The binder covered a largely helical surface of a MarR-family DNA-binding transcriptional regulator from Propionispira. One part lay along the helix near the end of the target chain, and the other was a patch from much earlier in the sequence.

Target sequence: MHQLYQTTRAISKNLNYLLGEYGIFSSEWTILKMIKEKGNMSQVALSSYLNIEPAAISKSLVKLEKKGFIERKVGTDKREKNIYLTAIALEQYPDLIQIVAKHREQTLAALSQSQQQELIALLKTMYANTLAK

Starting nanobody: QVQLQESGGGLVQPGGSLRLSCAASGRTSNIAAMSWFRQAPGKEREFVATALVSSSSTFYADSVQGRFTVSRDNAKNTVYLQMNSLKPEDTAVYYCAILIELNPYNLKLYWGQGTQVTVSS

Predicted structure:
């Protein structure tokens, strides 16, 4: 268990360092990627899809908005605001995805495809056990 | 949205065998794993066995390794637990659980109602 926590923390810390040139944390990158891939979404939809508490999503969205990466606009439901990527975010997105792809490649270096598949299987088993409690 | 129906429990003598079944119905797309857990009286629920869908891998608790076999029938969304060489210590309510990937970021575990297995002479 200790090694898993250390590995996860190290992966996140390294990605945050690489994204730091663009002023973005790894958790914020996940939101940008989601909006880019699935289109504009409400805060509620993001929280539900990513399985993250509403307060944590709201905090990340406030930071992204202040950095100029997202805008909030009232959608078809006036009680909800949809989240859109700004022109600045869209312009920088190709560089961000390349940084993330390289980070993933370096993190998984020396692991074969079969080892990566086995790791996924082991992690899903652990995840199911955790949900069983 | 997802319902699990266990069957096959009962009373058996030490050294005997039972085969448990669990059929999943409802929204069963993207099942990631089908698992068995058990809970003896006065004890916490414990892991027994799991069958992963994508890799065909199976995993067992040490206490049942070599005696129990988990298998699946994909066409019926059904998981089985073949229990051989049963011991009194295997007496418990056995629960079926399935892990469904709702999306890449959200997996949810669904539970059956449980089936009683009693091993006594």
């Amino acid at each position: 268990m200790h090694q898993l926590y250390q590995t996860t923390r190290a992966i996140s810390k390294n990605l945050n360092y690489l994204l730091g040139e663009y002023g973005i944390f790894s958790s914020e990158w996940t939101i940008l990627k989601m909006i880019k891939e699935k289109g504009n979404m409400s805060q509620v939809a993001l929280s539900s899809y990513l399985n993250i508490e509403p307060a944590a999503i709201s905090k990340s969205l406030v930071k992204l908005e202040k950095k100029g990466f997202i805008e909030r606009k009232v959608g078809t439901d006036k009680r909800e605001k949809n989240i859109y990527l700004t022109a600045i975010a869209l312009e920088q997105y190709p560089d961000l995805i390349q940084i993330v792809a390289k980070h993933r490649e370096q993190t998984l270096a020396a692991l074969s495809q079969s080892q990566q598949q086995e790791l996924i299987a082991l992690l899903k088993t652990m995840y199911a056990n955790t949900l069983a409690k | 949205q997802v319902q699990l129906q266990e069957s096959g429990g009962g009373l058996v003598q030490p050294g005997g065998s039972l085969r448990l079944s669990c059929a999943a119905s409802g929204r069963t797309s993207n099942i990631a794993a089908m698992s068995w857990f058990r809970q003896a009286p006065g004890k916490e629920r414990e892991f027994v066995a799991t069958a992963l869908v994508s890799s065909s891998s199976t995993f067992y608790a040490d206490s049942v390794q070599g005696r129990f076999t988990v298998s699946r029938d994909n066409a019926k969304n059904t998981v089985y637990l073949q229990m051989n060489s049963l011991k009194p210590e295997d007496t418990a309510v056995y629960y079926c659980a399935i892990l469904i990937e709702l999306n890449p970021y959200n997996l949810k575990l669904y539970w059956g109602q449980g089936t009683q297995v009693t091993v006594s002479s």

Nanobody numbering is sequential along the chain. All structures and binding outcomes were computational estimates, and none was measured.

At the outset, the binder's CDR3 reached the patch around target Tyr49 and also lay across the helix from Lys124 to Ala132. CDR2 met that helix at Ala121 and Leu122, and the framework touched Ala132 and Lys133. This design was the first baseline, and each candidate was built on the best design up to that point.

## Positions 32 and 103

Changing alanine 32 to serine and asparagine 103 to glutamate made predicted binding deteriorate sharply. In CDR1, Ala32 had only grazed target Lys124, while Asn103 in CDR3 had packed on target Tyr49 and hydrogen-bonded to its backbone. A glutamate side chain cannot donate a hydrogen bond, which may have mattered, but no reliable pose emerged to check this.

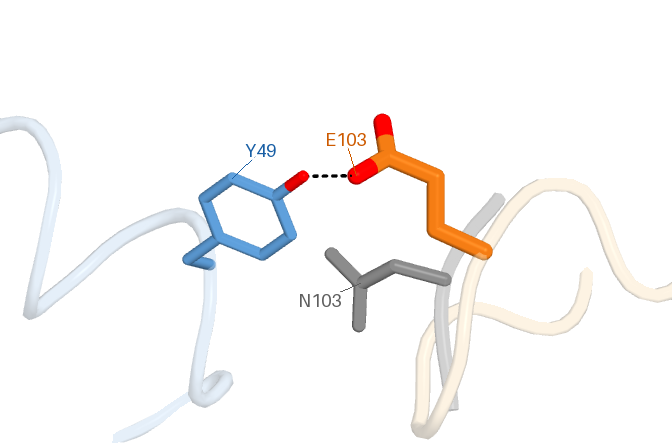
Asparagine 103 to glutamate beside Tyr49, with the old side chain gray, the new one orange and the target blue. Throughout, dashed lines are the polar contacts of just the one model drawn; the text counts only contacts that most of the models share.

## Positions 59 and 107

Carrying phenylalanine 59 to leucine and leucine 107 to histidine, the binder formed a modelled interaction that roughly matched the baseline's. Leu59 in CDR2 kept target Leu122 and added Ala121, and His107 in CDR3 still lay against Tyr127. Binder Phe47 picked up target Thr125, but binder Glu101 lost its salt bridge to Lys124, so gains and losses may have cancelled. Neither replacement was kept.

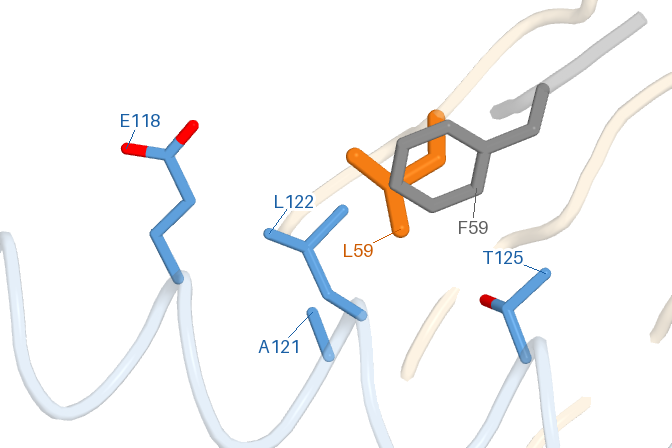
Phenylalanine 59 to leucine near target Ala121 and Leu122.

## Positions 57 and 103

With serine 57 to lysine and asparagine 103 to phenylalanine, the candidate was predicted to bind far less strongly than the baseline. Ser57 in CDR2 had merely brushed target Glu118. Phenylalanine had no polar group to maintain the bond to Tyr49's backbone, a plausible cause, though the complex could not be placed confidently.

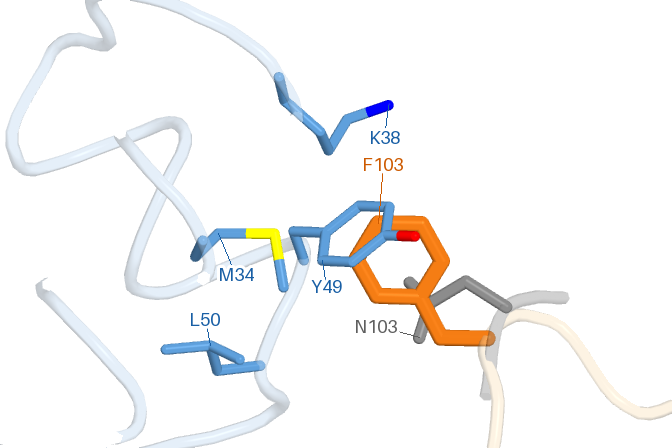
Asparagine 103 to phenylalanine, overlaid on the baseline's pose near target Tyr49 and Leu50.

## Positions 59 and 103

Adding phenylalanine 59 to tryptophan and asparagine 103 to leucine was expected to make binding much weaker. The model gave no dependable pose. Tryptophan might have crowded target Leu122, while leucine offered asparagine's approximate size without the amide that had bonded to Tyr49.

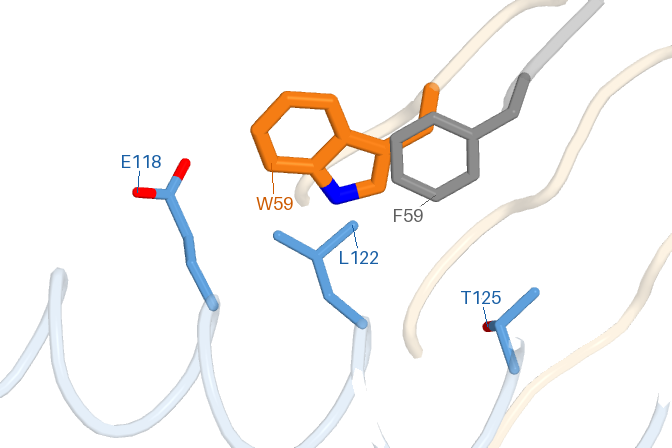
Phenylalanine 59 to tryptophan near target Glu118, Leu122 and Thr125.

## Positions 59 and 104

For phenylalanine 59 to tyrosine with proline 104 to glutamate, predicted binding was essentially unchanged. Tyr59 packed on target Leu122 as before. Pro104 in CDR3 had scarcely met Tyr49, whereas Glu104 formed a salt bridge with target Lys33, perhaps too exposed to add much. The baseline stayed.

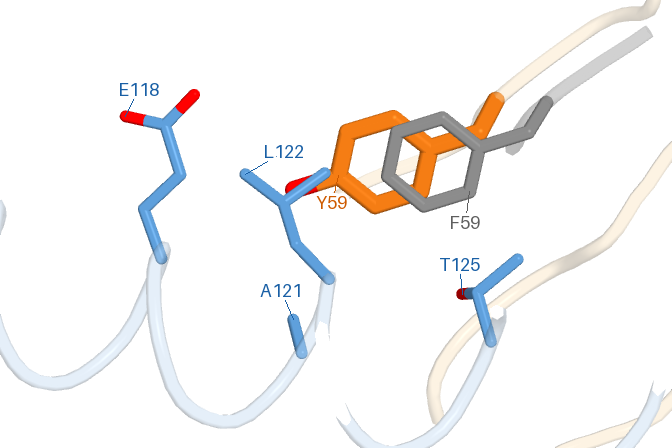
Phenylalanine 59 to tyrosine near target Ala121 and Leu122.

## Positions 32 and 57

With alanine 32 to serine and serine 57 to tryptophan, the modelled interaction was stronger than the baseline's. Both marginal positions now engaged the helix: the Ser32 hydroxyl hydrogen-bonded to target Lys124, and Trp57 packed on Glu118 and Ala121. In the framework, Phe37 gained target Asn129, and Phe47 gained Thr125 and Asn129. The credit could not be divided, and both replacements entered the baseline. Serine's presence here also pointed to Glu103 as the likelier problem in the first candidate.

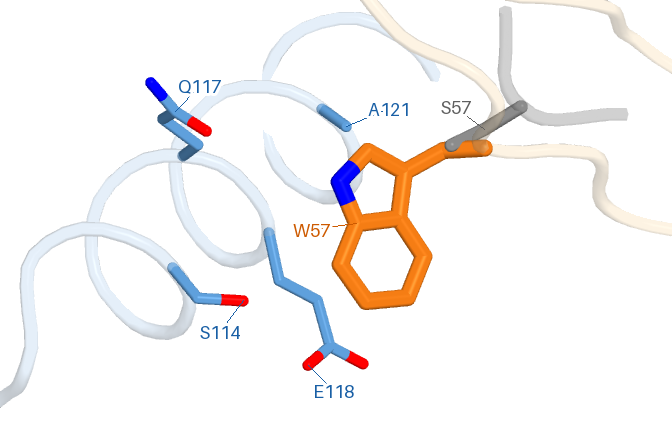
Serine 57 to tryptophan near target Glu118 and Ala121.

## Positions 107 and 109

The candidate with leucine 107 to arginine and leucine 109 to tyrosine was computed to bind far less strongly. In CDR3, Leu107 had rested on target Lys124 and Tyr127, and Leu109 on Ala128, Leu131 and Ala132. No convincing pose remained. A positive charge near Lys124, or a bulky ring against those alanines, could have been responsible.

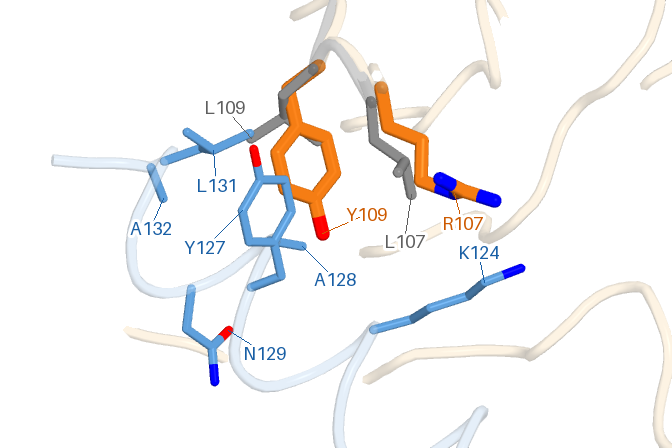
Leucine 107 to arginine and leucine 109 to tyrosine, overlaid on the baseline's pose along target Lys124 to Ala132.

## Positions 32 and 50

Introducing serine 32 to asparagine and threonine 50 to alanine was predicted to weaken binding. Asn32 kept the hydrogen bond to target Lys124 and also packed against it, but Ala50 in CDR2 gave up threonine's contact with Thr125. Binder Leu99 gained Ala128, while Phe37 and Phe47 lost their recently acquired contacts. Thinner packing around Thr125 and Asn129 seemed the likelier cause.

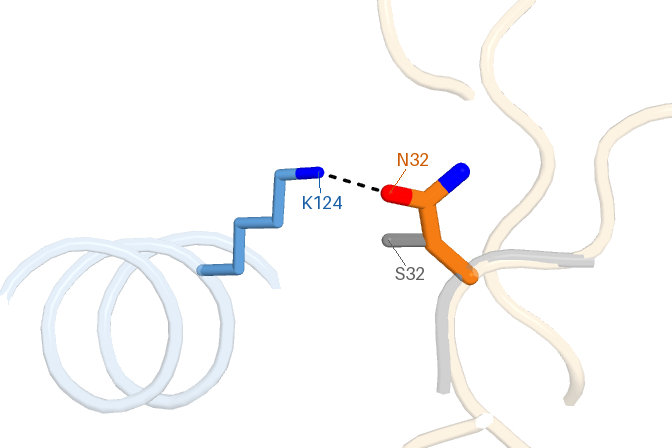
Serine 32 to asparagine beside target Lys124.

## Positions 105 and 106

On changing tyrosine 105 to aspartate and asparagine 106 to lysine, predicted binding fell steeply. In CDR3, Tyr105 had nestled among target Thr30, Met34, Tyr49 and Leu50, with Asn106 against Asn51. The candidate had no trustworthy pose, but a short carboxylate was probably a poor substitute for a ring in that largely hydrophobic hollow.

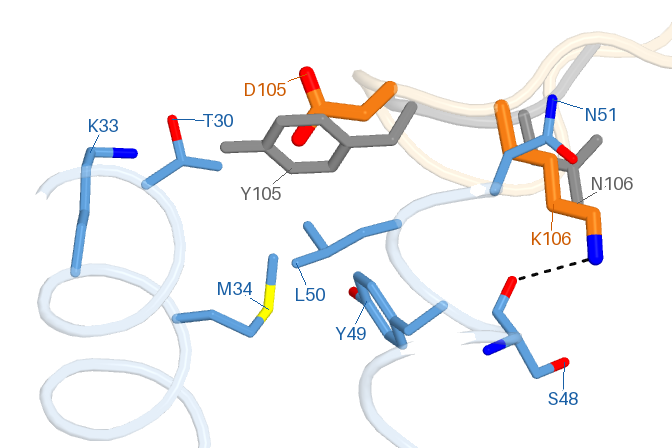
Tyrosine 105 to aspartate and asparagine 106 to lysine near target Met34, Tyr49, Leu50 and Asn51.

## Positions 107 and 109 again

Bearing leucine 107 to phenylalanine and leucine 109 to lysine, the binder made a far weaker computed interaction. The model could not settle on a complex. Phenylalanine at least stayed hydrophobic near target Tyr127, so I suspected the lysine, which put a charge where leucine had covered Ala128, Leu131 and Ala132.

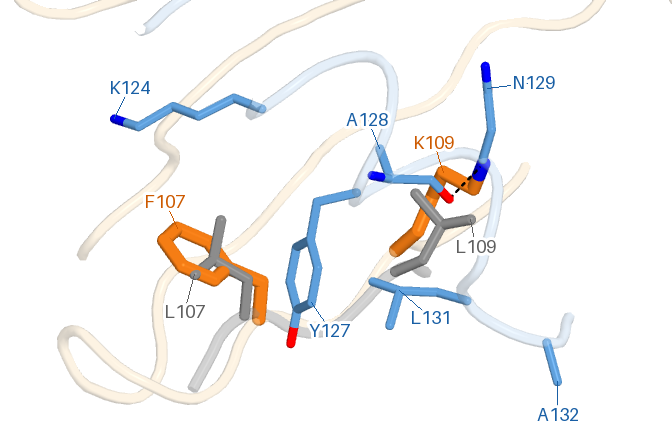
Leucine 107 to phenylalanine and leucine 109 to lysine near target Tyr127, Ala128 and Leu131.

## Positions 99 and 101

With leucine 99 to arginine and glutamate 101 to serine, both in CDR3, the candidate was expected to bind much less strongly. Leu99 had lightly touched target Lys124, Tyr127 and Leu131, and Glu101 had formed a salt bridge with Lys124. Removing the acid and adding a base probably made that lysine an unwelcome neighbor, although the pose was too uncertain to tell.

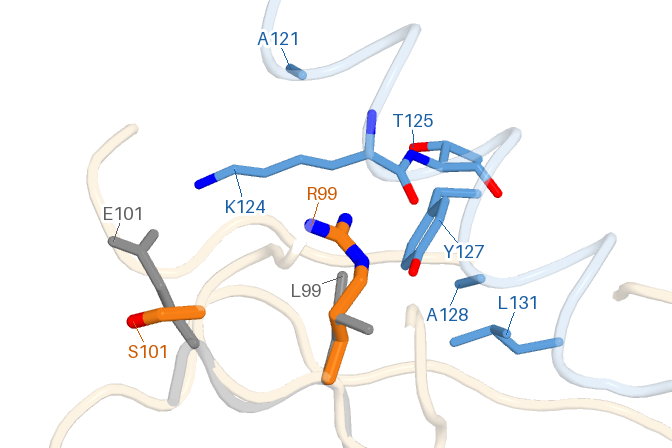
Leucine 99 to arginine and glutamate 101 to serine, overlaid on the baseline's pose near target Lys124 and Tyr127.

## Positions 59 and 109

Adding phenylalanine 59 to tryptophan and leucine 109 to lysine made modelled binding far weaker, with no reliable pose. Phe59 had covered target Ala121 and Leu122, and Leu109 the nonpolar stretch around Leu131. Each replacement had already appeared in a large loss, but never alone, so either could have been at fault.

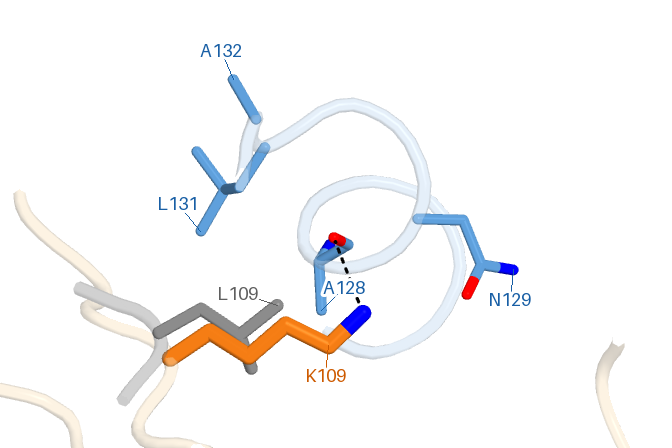
Leucine 109 to lysine near target Ala128, Leu131 and Ala132.

## Positions 33 and 52

For alanine 33 to leucine with leucine 52 to alanine, predicted binding improved. In CDR1, Ala33 had made no lasting contact, whereas Leu33 packed on target Lys124 and Thr125. In CDR2, Ala52 let go of Ala121, possibly leaving room for the new leucine. Binder Trp57 gained Leu122, and Asn106 bonded to Tyr49's backbone. Binder Thr50 lost Thr125, and the framework lost Asn129. This candidate became the baseline.

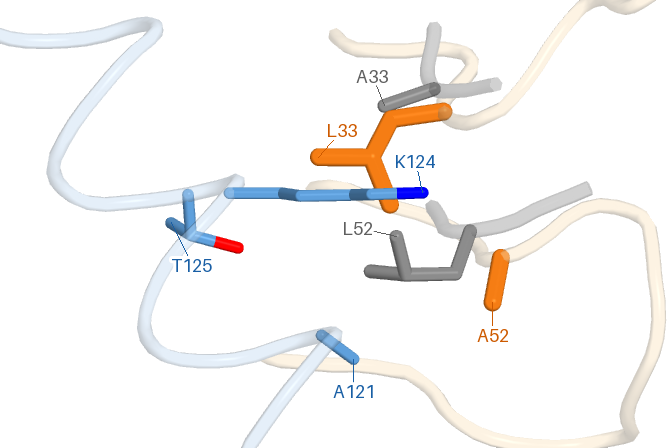
Alanine 33 to leucine and leucine 52 to alanine near target Ala121, Lys124 and Thr125.

## Positions 30 and 57

Carrying asparagine 30 to glycine and tryptophan 57 to serine, the binder formed a stronger predicted interaction than the baseline. Position 30 in CDR1 had no stable target contact before or after. The restored Ser57 traded tryptophan's packing on target Glu118, Ala121 and Leu122 for a hydrogen bond to Glu118. Binder Phe59 spread onto Glu118 and Ala121, and Thr50 regained Thr125. Less bulk may have let CDR2 sit closer, though glycine could have helped indirectly. Both replacements were kept.

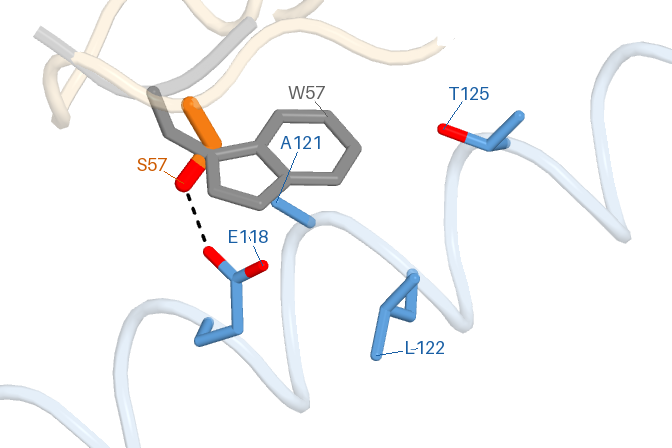
Tryptophan 57 to serine near target Glu118, Ala121 and Leu122.

## Positions 99 and 103

The candidate with leucine 99 to isoleucine and asparagine 103 to aspartate was predicted to bind far less strongly. Ile99 packed on target Lys124 as leucine had. Asp103 formed a salt bridge with Lys38 and still packed on and hydrogen-bonded to Tyr49, but no longer to its backbone. Despite new contacts from binder Leu33, Phe37 and Arg45, target Thr125 slipped from Leu33 and Thr50, and Tyr49 from Tyr105. The backbone bond may have been holding the loop in register.

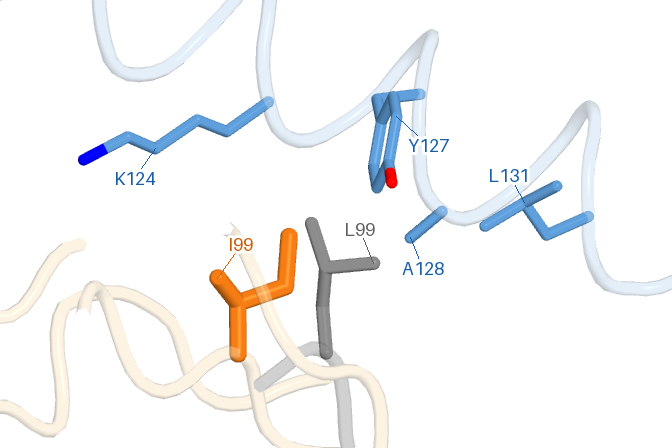
Leucine 99 to isoleucine near target Lys124 and Tyr127.

## Positions 55 and 105

Introducing serine 55 to alanine and tyrosine 105 to arginine was expected to weaken binding greatly. In CDR2, Ala55 packed on target Gln117, which serine had only skimmed. Arg105 retained Thr30 and Leu50 but lost Met34 and Tyr49. Like aspartate earlier, a charged side chain apparently could not stand in for the ring.

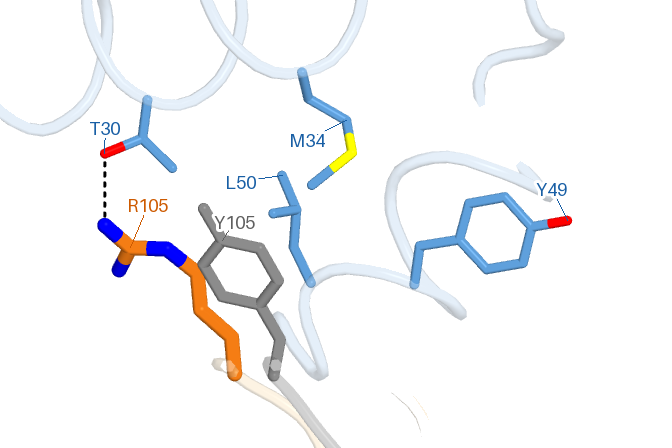
Tyrosine 105 to arginine among target Thr30, Met34, Tyr49 and Leu50.

## Positions 103 and 106

With asparagine 103 to tyrosine and asparagine 106 to alanine, computed binding deteriorated markedly. Tyr103 packed on target Lys38 and Tyr49 without the backbone bond. Ala106 hardly reached Tyr49, giving up Asn51 and the bonds to the Ser48 and Tyr49 backbone. Binder Tyr105 also lost Tyr49, and Leu109 lost Ala132. Packing alone seemed unable to replace the amides.

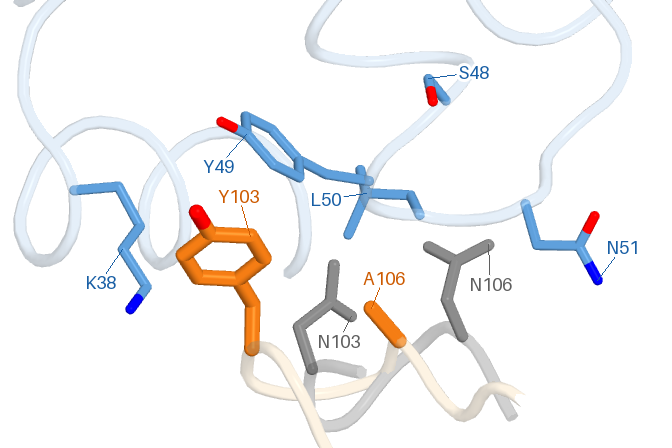
Asparagine 103 to tyrosine and asparagine 106 to alanine near target Ser48, Tyr49 and Asn51.

## What the target favored

The best design combined asparagine 30 to glycine, alanine 32 to serine, alanine 33 to leucine and leucine 52 to alanine, with position 57 back at serine. It was predicted to bind far better than the start, through a confidently modelled interface.

Final nanobody: QVQLQESGGGLVQPGGSLRLSCAASGRTSGISLMSWFRQAPGKEREFVATAAVSSSSTFYADSVQGRFTVSRDNAKNTVYLQMNSLKPEDTAVYYCAILIELNPYNLKLYWGQGTQVTVSS

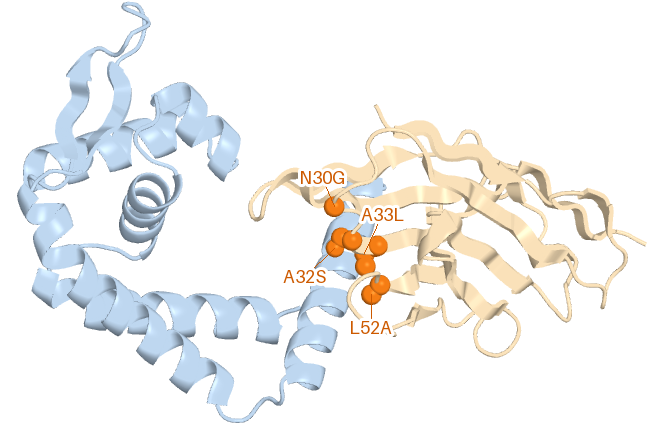
The final complex, with the target pale blue, the binder pale orange and side chains differing from the start as orange spheres.

At the target's Tyr49 patch, the predictions favored an aromatic ring at binder position 105, flanked by asparagines at 103 and 106 that bonded to the target backbone. Around target Lys124 and Thr125, they favored a hydrogen-bonding serine at 32, an acid at 101, leucines at 33 and 99, and threonine at 50, with a small residue at 52. The rest of the helix suited Ser57 by target Glu118, Phe59 over Ala121 and Leu122, and leucines at 107 and 109, supported by framework aromatics. Position 59 also tolerated leucine or tyrosine, and 107 histidine.

The predictions argued against replacing binder Asn103, placing charge at 105 or 109, and putting arginine near target Lys124, and new salt bridges did not by themselves signal improvement. Because replacements always came in pairs, these preferences remained inferences.